Improving a Minibinder Against ArsD, One Step at a Time

The target is the arsenical resistance operon trans-acting repressor ArsD from Syntrophothermus, possibly one domain of it. The binder is a 74-residue helical miniprotein. Every structure and every ranking here comes from computation; nothing has been measured at the bench.

Target sequence: MADEKVLVEVFDGKAVAIGCGCSAPCGSDEGCGADISWKEATEKLACDLSRTYGEKVEVKYVDTREKGIKAYPMIQRLAEVGYPFPIISIGGKPRLAGAIDVEQIQSMLDEVLSA
Starting binder sequence: SMSEEEKEEAKKLLKKIIEIFEEAKKEGYSYRDILNIEAYFEKLVEKVAEEADDEELEELVKKFRELVEEMRKR

Predicted complex (target, then binder):
């Protein structure tokens, strides 16, 4: 069935540190080797995954600042305890945070697709 | 040593983290499925374990570590 695609969602947003007052240091964006936005990195991820999986995988970028994080309760909870964006969901389950790791994403997709 | 304010903030954070891990366990997440939360909060957990003289914080740290170990076995 051509309709059964595995959805990879890359959630972007503003980190929320609640309760501890500890958060990722501000101003590390330029010094940490993150030269492109997560939106652009997601577009690159989509291209890479399309080359490997074709129509079996769909990649979406979700900006929680625009869509309201309440629509994604588990993403909201992860962000509230300090998980760094981006948070990556595969098949509707949050699986990764903090970076777009193509190799880990591919490993998880292989498991899902072989089921 | 930790101030009373720091202790209360740490309790709130650890309770939320534990809730996330407990829900993940119920939904069948494996350790590979859980985000790298232990590495992210490692400094907080060690500070609490070494400096806190608060029984509730010690209990929360113990519970957090137990949940992480359970998730690693999956």
């Amino acid at each position: 069935m051509a309709d059964e695609k595995v959805l990879v969602e890359v959630f972007d947003g503003k980190a929320v540190a609640i309760g501890c007052g500890c958060s990722a240091p501000c101003g590390s964006d330029e010094g940490c080797g993150a030269d492109i936005s997560w939106k652009e990195a997601t577009e690159k991820l989509a291209c890479d995954l399309s080359r490997t999986y074709g129509e079996k995988v769909e990649v979406k970028y979700v900006d929680t600042r625009e869509k309201g994080i309440k629509a994604y309760p588990m993403i909201q909870r992860l962000a509230e305890v300090g998980y760094p964006f981006p948070i990556i969901s595969i098949g509707g389950k949050p699986r990764l945070a903090g970076a777009i790791d193509v190799e880990q994403i591919q490993s998880m997709l292989d498991e899902v697709l072989s089921a | 040593s930790m101030s009373e304010e720091e202790k209360e903030e740490a309790k709130k954070l650890l309770k939320k983290i534990i809730e996330i891990f407990e829900e993940a366990k119920k939904e069948g997440y494996s350790y590979r499925d859980i985000l790298n939360i232990e590495a992210y909060f490692e400094k907080l957990v060690e500070k609490v374990a070494e400096e806190a003289d608060d029984e509730e914080l010690e209990e929360l740290v113990k519970k957090f570590r137990e949940l992480v170990e359970e998730m690693r076995k999956r």

The site on the target combines three surfaces. One is a helix carrying Arg77, Leu78 and Val81. Next comes a loop with Tyr83 and Pro84, and beside it a strand with Lys93, Arg95 and Leu96. Glu111, on another helix, sits at the edge.

The binder covers this site with two helices and the loop between them. From helix 1, Leu13, Lys16, Ile17 and Ile20 lie against Val81, with Ile20 also reaching Arg77 and Leu78, while Glu23 forms a salt bridge with Arg77. In the loop, Tyr29 rests on Lys93. From helix 2, Arg32 pairs with the target's Glu111 and Asp33 with its Arg95, while Leu35, Ile37, Tyr40 and Phe41 supply nonpolar contacts.

Each step below applies one or more mutations to the baseline, which is the best design so far. Try to guess each result before reading on.

Step 1. The mutations are aspartate in place of Glu23, histidine in place of Tyr29 and histidine in place of Arg32. In the baseline, Glu23 pairs with the target's Arg77, Tyr29 covers Lys93, and Arg32 pairs with Glu111. The variant ranks lower, so the baseline stays. The model gives no clear placement for the new side chains. Histidine is a weaker positive partner for Glu111 than arginine, which may contribute, but the three changes cannot be separated.

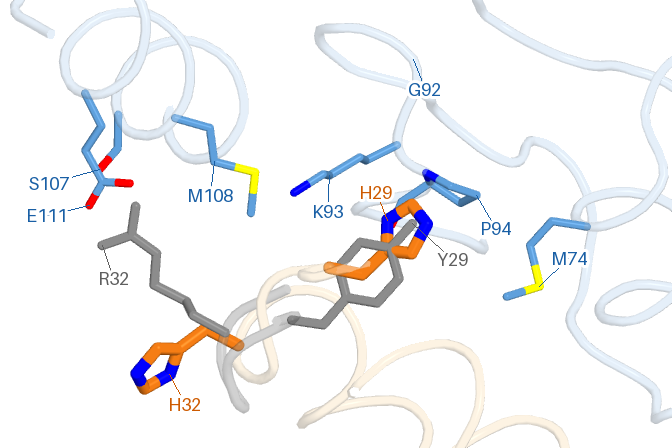
Histidine at binder positions 29 and 32 (orange) over the old side chains (gray), with target residues including Lys93, Pro94 and Glu111 in blue. The close-ups each come from a single predicted structure, whose polar contacts are dashed; the text goes by what most predictions agree on, which may be fewer bonds.

Step 2. Proline replaces Glu19 and histidine replaces Asp33. Glu19, on helix 1, only grazes the target's Arg77, whereas Asp33, on helix 2, holds a salt bridge with Arg95. This pair is expected to hurt binding, and the baseline is kept. No reliable pose emerges. Proline tends to disrupt helices, and histidine gives up the negative charge facing Arg95; either could be responsible.

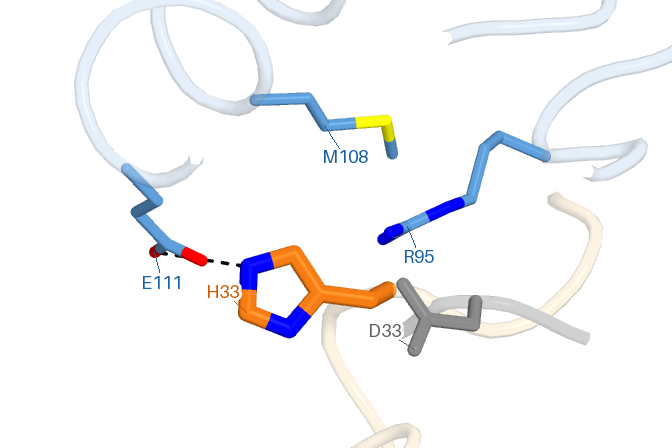
Histidine in place of the binder's Asp33, near the target's Arg95, Met108 and Glu111.

Step 3. The single mutation is tyrosine in place of Leu13, a helix 1 residue that sits against the target's Val81. The variant is predicted to bind worse and is set aside. Its interface is not clearly resolved, so the contacts cannot say why. One plausible reason is size: the tyrosine ring is bulkier than the leucine side chain it replaces.

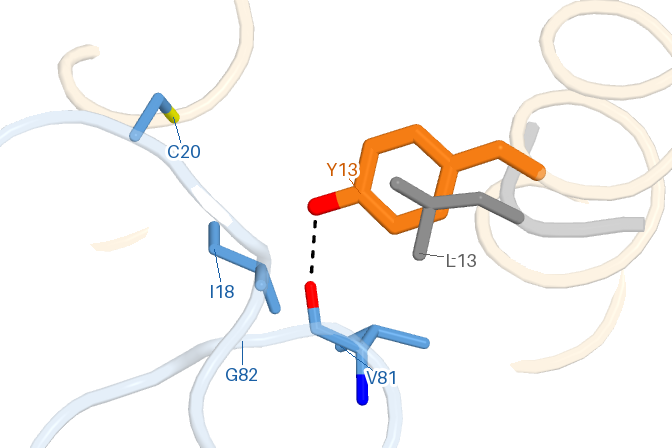
Tyrosine in place of the binder's Leu13, near the target's Val81 and Gly82.

Step 4. Glutamate takes the place of Tyr29, the loop residue lying on the target's Lys93. On charge alone, an acid beside a lysine looks attractive. Even so, the mutation is expected to reduce affinity, and the baseline does not change. The predicted pose is too uncertain to show a new ion pair. The likely cost is the broad aromatic surface that tyrosine lays over Lys93.

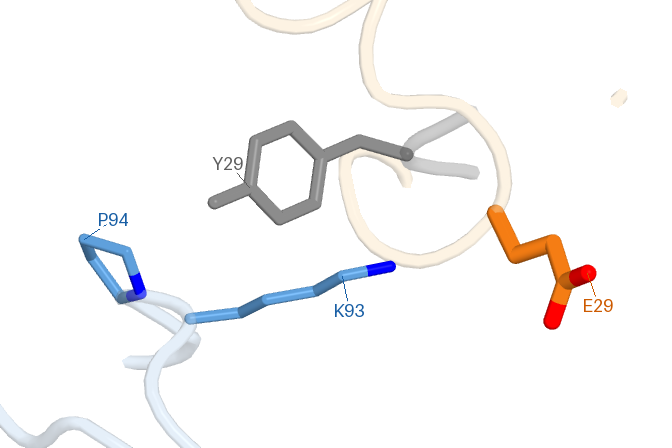
Glutamate in place of the binder's Tyr29, near the target's Lys93 and Pro94.

Step 5. Three mutations arrive together: tryptophan in place of Tyr29, glutamate in place of Ala39 and phenylalanine in place of Tyr40. Tyr29 touches Lys93, Tyr40 touches Pro84, and Ala39 has no steady contact with the target. The trio ranks higher and becomes the new baseline. Trp29 now covers Met74, Lys93 and Pro94, Phe40 rests on Gly82 and Tyr83, and the binder's Ile20 also reaches Met74. Glu39 still touches nothing. The larger aromatic surface at 29 probably helps, though the gain belongs to the set.

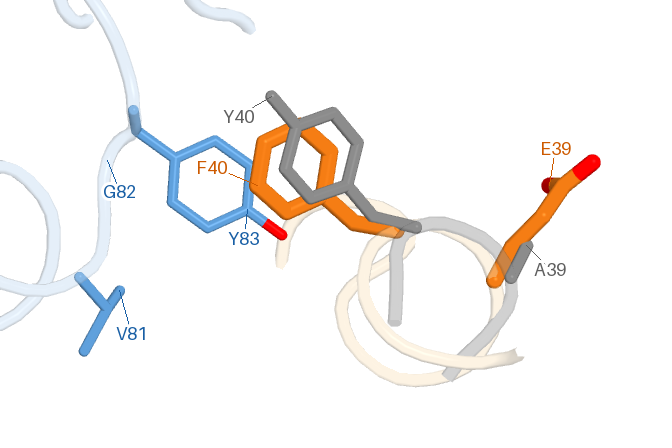
Phenylalanine in place of Tyr40 and glutamate in place of Ala39 on the binder, near the target's Val81, Gly82 and Tyr83.

Step 6. Leucine replaces Phe41, which in the current baseline lies against the target's Val81 and Tyr83 from helix 2. The change is predicted to weaken binding, so Phe41 stays. The model does not settle on a clear arrangement. Leucine is nonpolar too, which suggests that the flat aromatic ring, and not just greasiness, matters beside Tyr83.

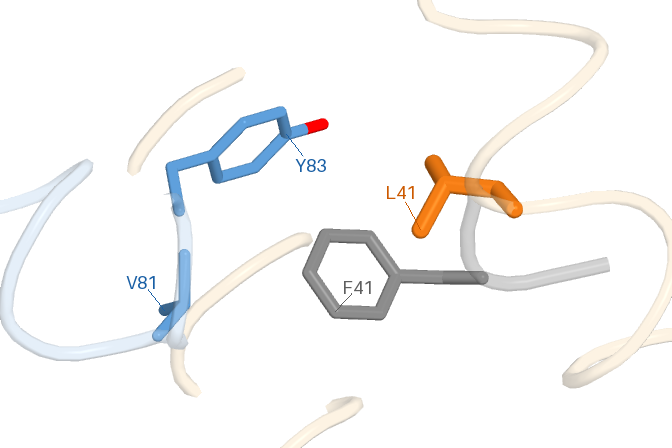
Leucine in place of the binder's Phe41, near the target's Val81 and Tyr83.

Step 7. Methionine takes the place of Ala24, a small helix 1 residue that makes only slight contact with the target's Met74. This mutation is expected to enhance affinity, and it is carried forward. Met24 now lies firmly against Met74, a contact between two nonpolar side chains that the short alanine could not offer. Other contacts shift as well: Ile20 and Trp29 let go of Met74, while the side chain of Asn36 hydrogen-bonds to the backbone of Arg95.

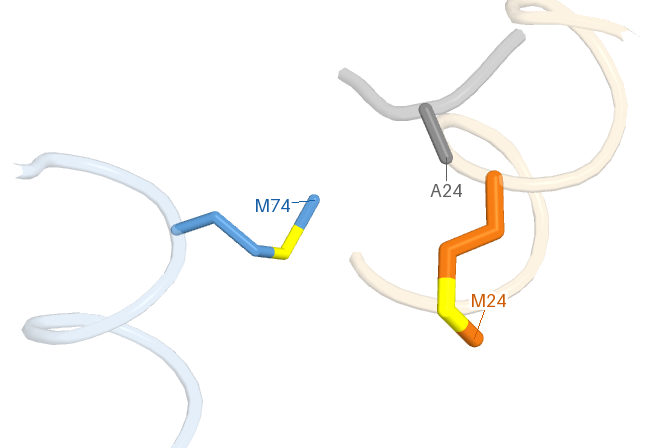
Methionine in place of the binder's Ala24, near the target's Met74.

Step 8. Arginine replaces Glu23, leucine replaces Ile37 and tyrosine replaces Phe41. At this point Glu23 touches the target's Met74, Ile37 touches Leu78, Tyr83 and Pro94, and Phe41 touches Val81 and Tyr83. The combination ranks far lower, leaving the baseline intact. The interface is no longer clearly predicted. Arginine at 23 puts a positive charge near the target's Arg77, a likely source of repulsion, but the blame cannot be divided among the three.

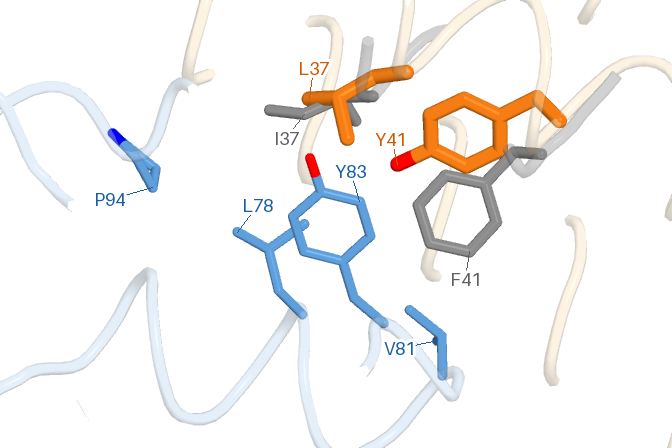
Tyrosine in place of Phe41 and leucine in place of Ile37 on the binder, near the target's Leu78, Val81, Tyr83 and Pro94.

Step 9. Glutamate replaces Asp33 and histidine replaces Asn36, both on helix 2. Asp33 forms salt bridges with the target's Lys93 and Arg95, and the side chain of Asn36 hydrogen-bonds to the backbone of Arg95. Together the mutations are predicted to bind better, and they form the new baseline. Glu33 keeps its salt bridge with Lys93 and lies along Arg95, to which its backbone also hydrogen-bonds. His36 hydrogen-bonds to Tyr83 and covers Leu96 and Ala97. The wider contact of His36 may help, but the two changes are not tested apart.

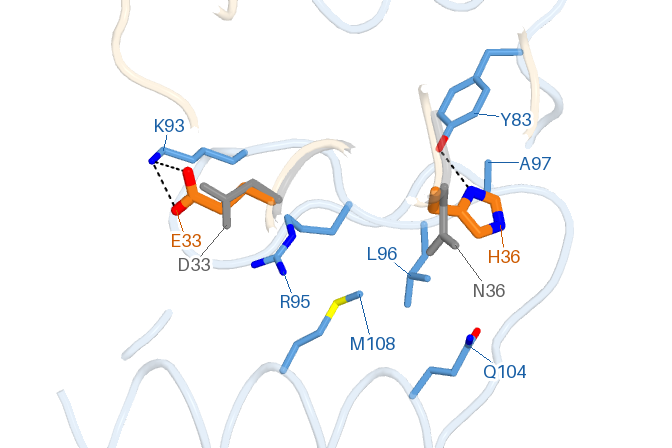
Histidine in place of Asn36 and glutamate in place of Asp33 on the binder, near the target's Tyr83, Lys93, Arg95 and Leu96.

Step 10. Tyrosine replaces Glu23, which rests on the target's Met74 with Arg77 close by. A large predicted loss follows, and the mutation is dropped. Tyr23 still touches Met74, so contact alone does not explain the result. Elsewhere, the binder's Arg32 loses its salt bridge with Glu111, and His36 loses its hydrogen bond to Tyr83. The missing negative charge near Arg77 is a reasonable suspect.

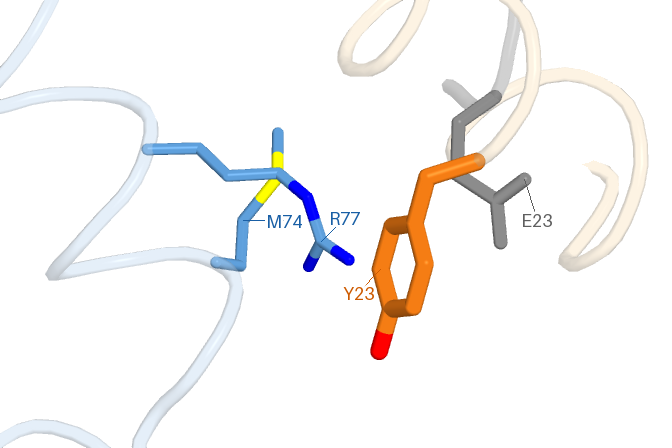
Tyrosine in place of the binder's Glu23, near the target's Met74 and Arg77.

Step 11. Asparagine goes in for Glu23 and valine for Ile37. Glu23 touches the target's Met74, and Ile37 fills a spot against Leu78 and Tyr83. The pair is expected to hurt badly, and the baseline holds. No dependable pose is available. Asparagine removes the charge at 23 and valine shortens the side chain at 37; the result does not say which matters more.

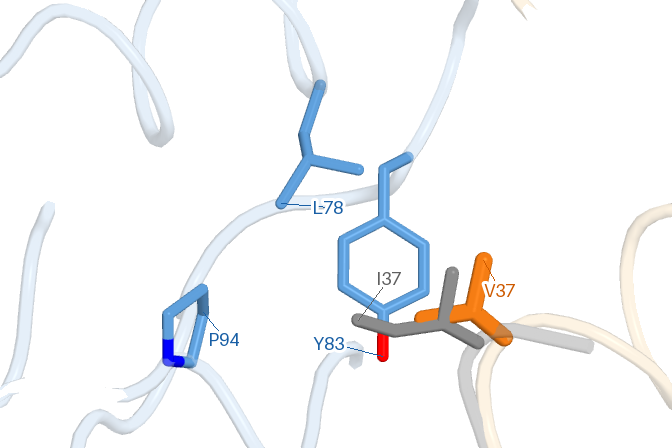
Valine in place of the binder's Ile37, near the target's Leu78, Tyr83 and Pro94.

Step 12. Leucine replaces Lys16, tyrosine replaces Glu19 and tyrosine replaces Phe41. Lys16 lies on the target's Val81, the backbone of Glu19 hydrogen-bonds to Arg77, and Phe41 covers Val81 and Tyr83. With all three in place the design ranks far lower, and none is kept. The contacts are not clearly resolved. Tyrosine at 41 would bring a polar hydroxyl to a largely nonpolar patch, one possible cause among several.

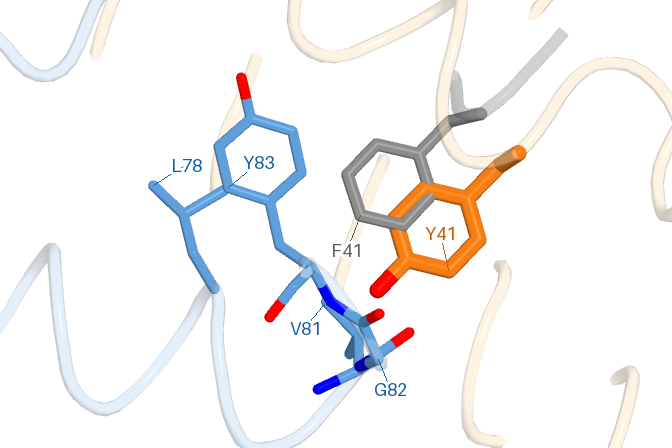
Tyrosine in place of the binder's Phe41, near the target's Leu78, Val81, Gly82 and Tyr83.

Step 13. Aspartate replaces Glu23 and leucine replaces Glu51. Glu23 lies against the target's Met74, while Glu51, farther along helix 2, has no steady contact with the target. This time there is a predicted gain, and both mutations join the baseline. Asp23 forms a salt bridge with Arg77, though Ile20 gives up Met74. Leu51 still touches nothing on the target. The new ion pair is an appealing explanation, but the share owed to Leu51 is unknown.

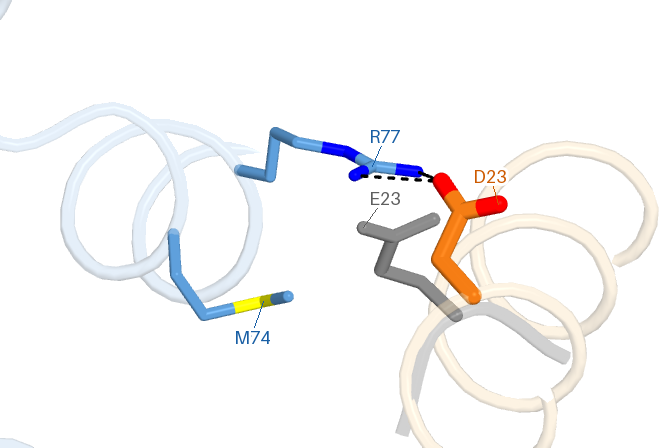
Aspartate in place of the binder's Glu23, near the target's Met74 and Arg77.

Step 14. Tyrosine replaces Ile20 and glutamine replaces Asp23. Ile20 sits against the target's Arg77, Leu78 and Val81, and Asp23 now pairs with Arg77. The double mutant is predicted to bind far worse, so the baseline remains. Its interface is left unresolved. Glutamine carries no charge to pair with Arg77, while tyrosine is larger and more polar than isoleucine; this step alone cannot weigh one against the other.

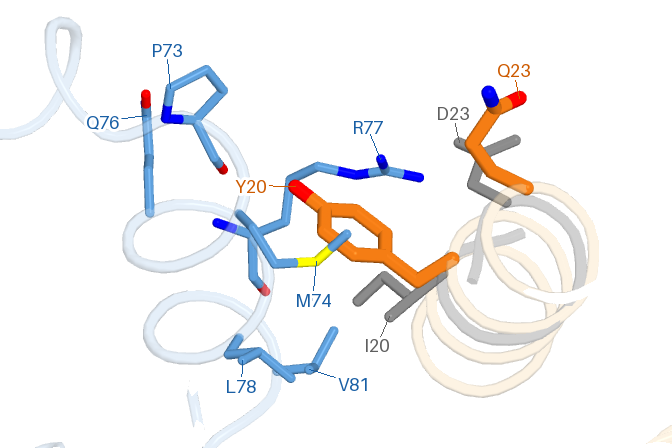
Tyrosine in place of Ile20 and glutamine in place of Asp23 on the binder, near the target's Met74, Arg77, Leu78 and Val81.

Step 15. Alanine replaces Lys16 and methionine replaces Ile20. Lys16 covers the target's Val81, and Ile20 touches Arg77, Leu78 and Val81. The variant ranks lower and is not adopted. Met20 keeps all three of those contacts and adds Met74, whereas Ala16 merely grazes Arg77 and Val81. The lost coverage at 16 may therefore account for the drop, although methionine's greater flexibility could also contribute.

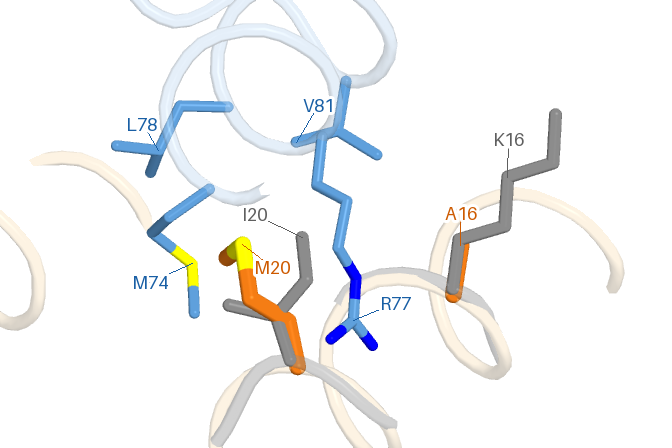
Methionine in place of Ile20 and alanine in place of Lys16 on the binder, near the target's Met74, Arg77, Leu78 and Val81.

Step 16. Aspartate replaces Leu13 and tyrosine replaces Trp29. Leu13 lies on the target's Val81, and Trp29 covers Lys93 and Pro94. The prediction is essentially level with the baseline, which stays in place. Asp13 has only a faint contact with Val81, but Tyr29 still covers Lys93 and Pro94, and the binder's Met24 gains contact with Met74. Retained aromatic contact at 29 may help to offset the weaker one at 13.

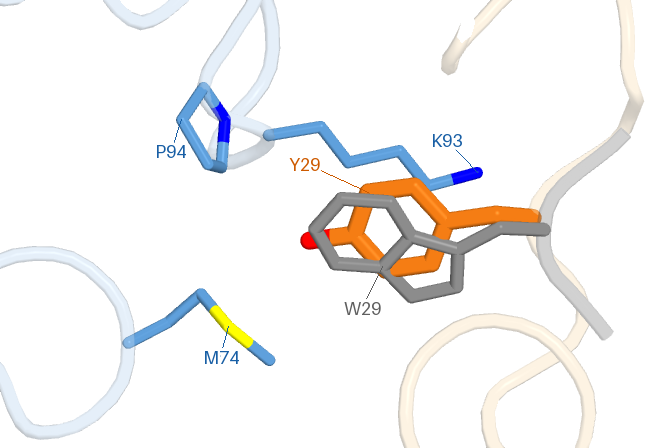
Tyrosine in place of the binder's Trp29, near the target's Met74, Lys93 and Pro94.

Step 17. Tyrosine in place of Ile20 is now tried alone, against the same target residues: Arg77, Leu78 and Val81. The mutation is expected to reduce affinity sharply, and Ile20 is retained. Again no clear pose appears. This isolates a point left open in Step 14: tyrosine at 20 is enough by itself for a large predicted loss. Its bulk and its polar hydroxyl both look unsuited to this mostly nonpolar spot.

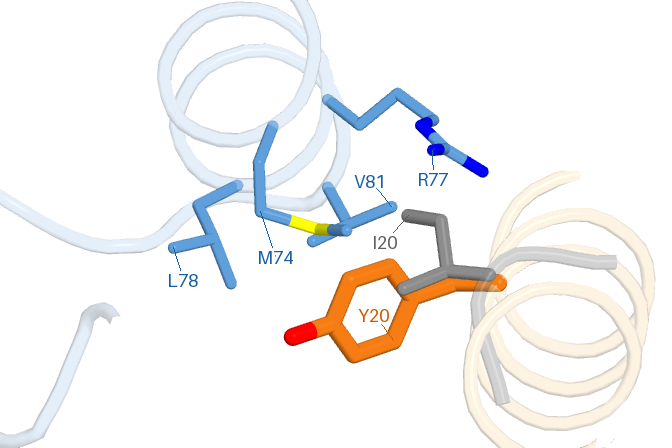
Tyrosine in place of the binder's Ile20, near the target's Met74, Arg77, Leu78 and Val81.

Step 18. Leucine replaces Ile20, a swap between side chains of the same size and similar greasiness. The old residue touches the target's Arg77, Leu78 and Val81. Leucine is predicted to bind worse, and the baseline is unchanged. Leu20 touches Met74, Arg77 and Leu78 but no longer Val81. The different branching of the side chain probably explains why that contact goes missing.

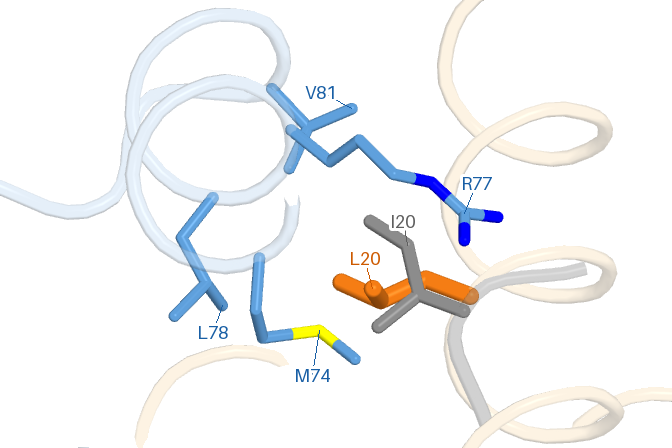
Leucine in place of the binder's Ile20, near the target's Met74, Arg77, Leu78 and Val81.

Step 19. Serine replaces Glu33 and tyrosine replaces Phe40. Glu33 pairs with the target's Lys93, lies along Arg95 and hydrogen-bonds to it through its backbone; Phe40 covers Gly82, Tyr83 and Pro84. The double mutant ranks far lower, and the baseline stands. The model offers no trustworthy placement. Serine is short and uncharged, so losing the ion pair with Lys93 is a likely factor, but the part played by Tyr40 is unclear.

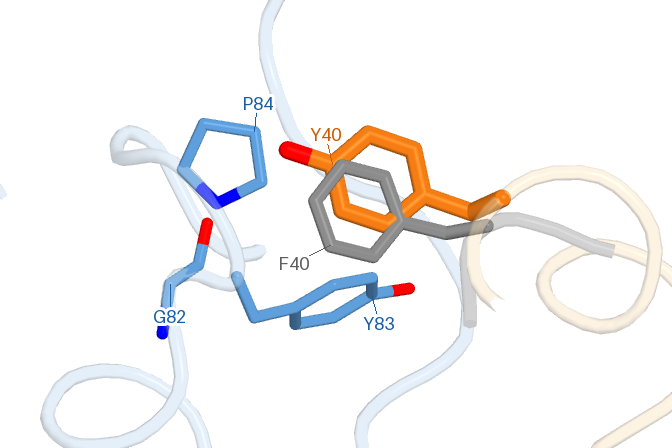
Tyrosine in place of the binder's Phe40, near the target's Gly82, Tyr83 and Pro84.

The best design is therefore the baseline set in Step 13, which ranks far higher than the starting binder.

Final binder sequence: SMSEEEKEEAKKLLKKIIEIFEDMKKEGWSYREILHIEEFFEKLVEKVAELADDEELEELVKKFRELVEEMRKR

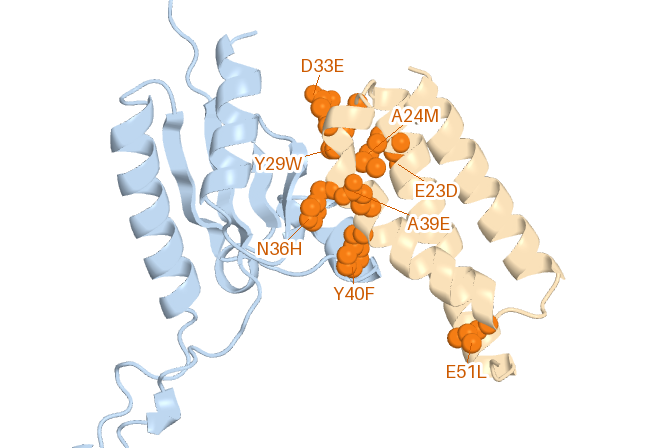
The whole final complex, with the target in pale blue, the binder in pale orange, and the side chains that differ from the start as orange spheres.

What this target wants from a binder

The predictions favor a nonpolar center with charged groups around it. On helix 1, position 20 is the most demanding: isoleucine fits against Arg77, Leu78 and Val81, tyrosine alone costs a great deal, and even leucine costs something. Methionine at 24 suits Met74. Position 23 favors an acid near Arg77. Tyrosine alone is strongly disfavored there, and the variants carrying arginine, asparagine or glutamine also fall far, though always with other changes. Aspartate appears in both a losing and a winning set, so its value may depend on its surroundings.

In the loop, position 29 favors a broad aromatic side chain over Lys93 and Pro94. Tryptophan is in the best design, tyrosine looks close to it, and glutamate is a poor substitute. On helix 2, position 33 favors an acid facing Lys93 and Arg95, and Arg32 suits Glu111. Phenylalanine at 41 is preferred to leucine, and probably to tyrosine. Isoleucine at 37 and phenylalanine at 40 also look well suited, but their alternatives were only tried in company.

Position 13 seems more forgiving: tyrosine hurts, yet aspartate appears in a variant that holds level. Histidine at 36 came in alongside Glu33, and the changes at 39 and 51 make no steady contact with the target, so their separate worth remains open. The things to avoid are bulk or polarity at position 20, loss of negative charge at 23 and 33, and loss of aromatic surface at 29 and 41.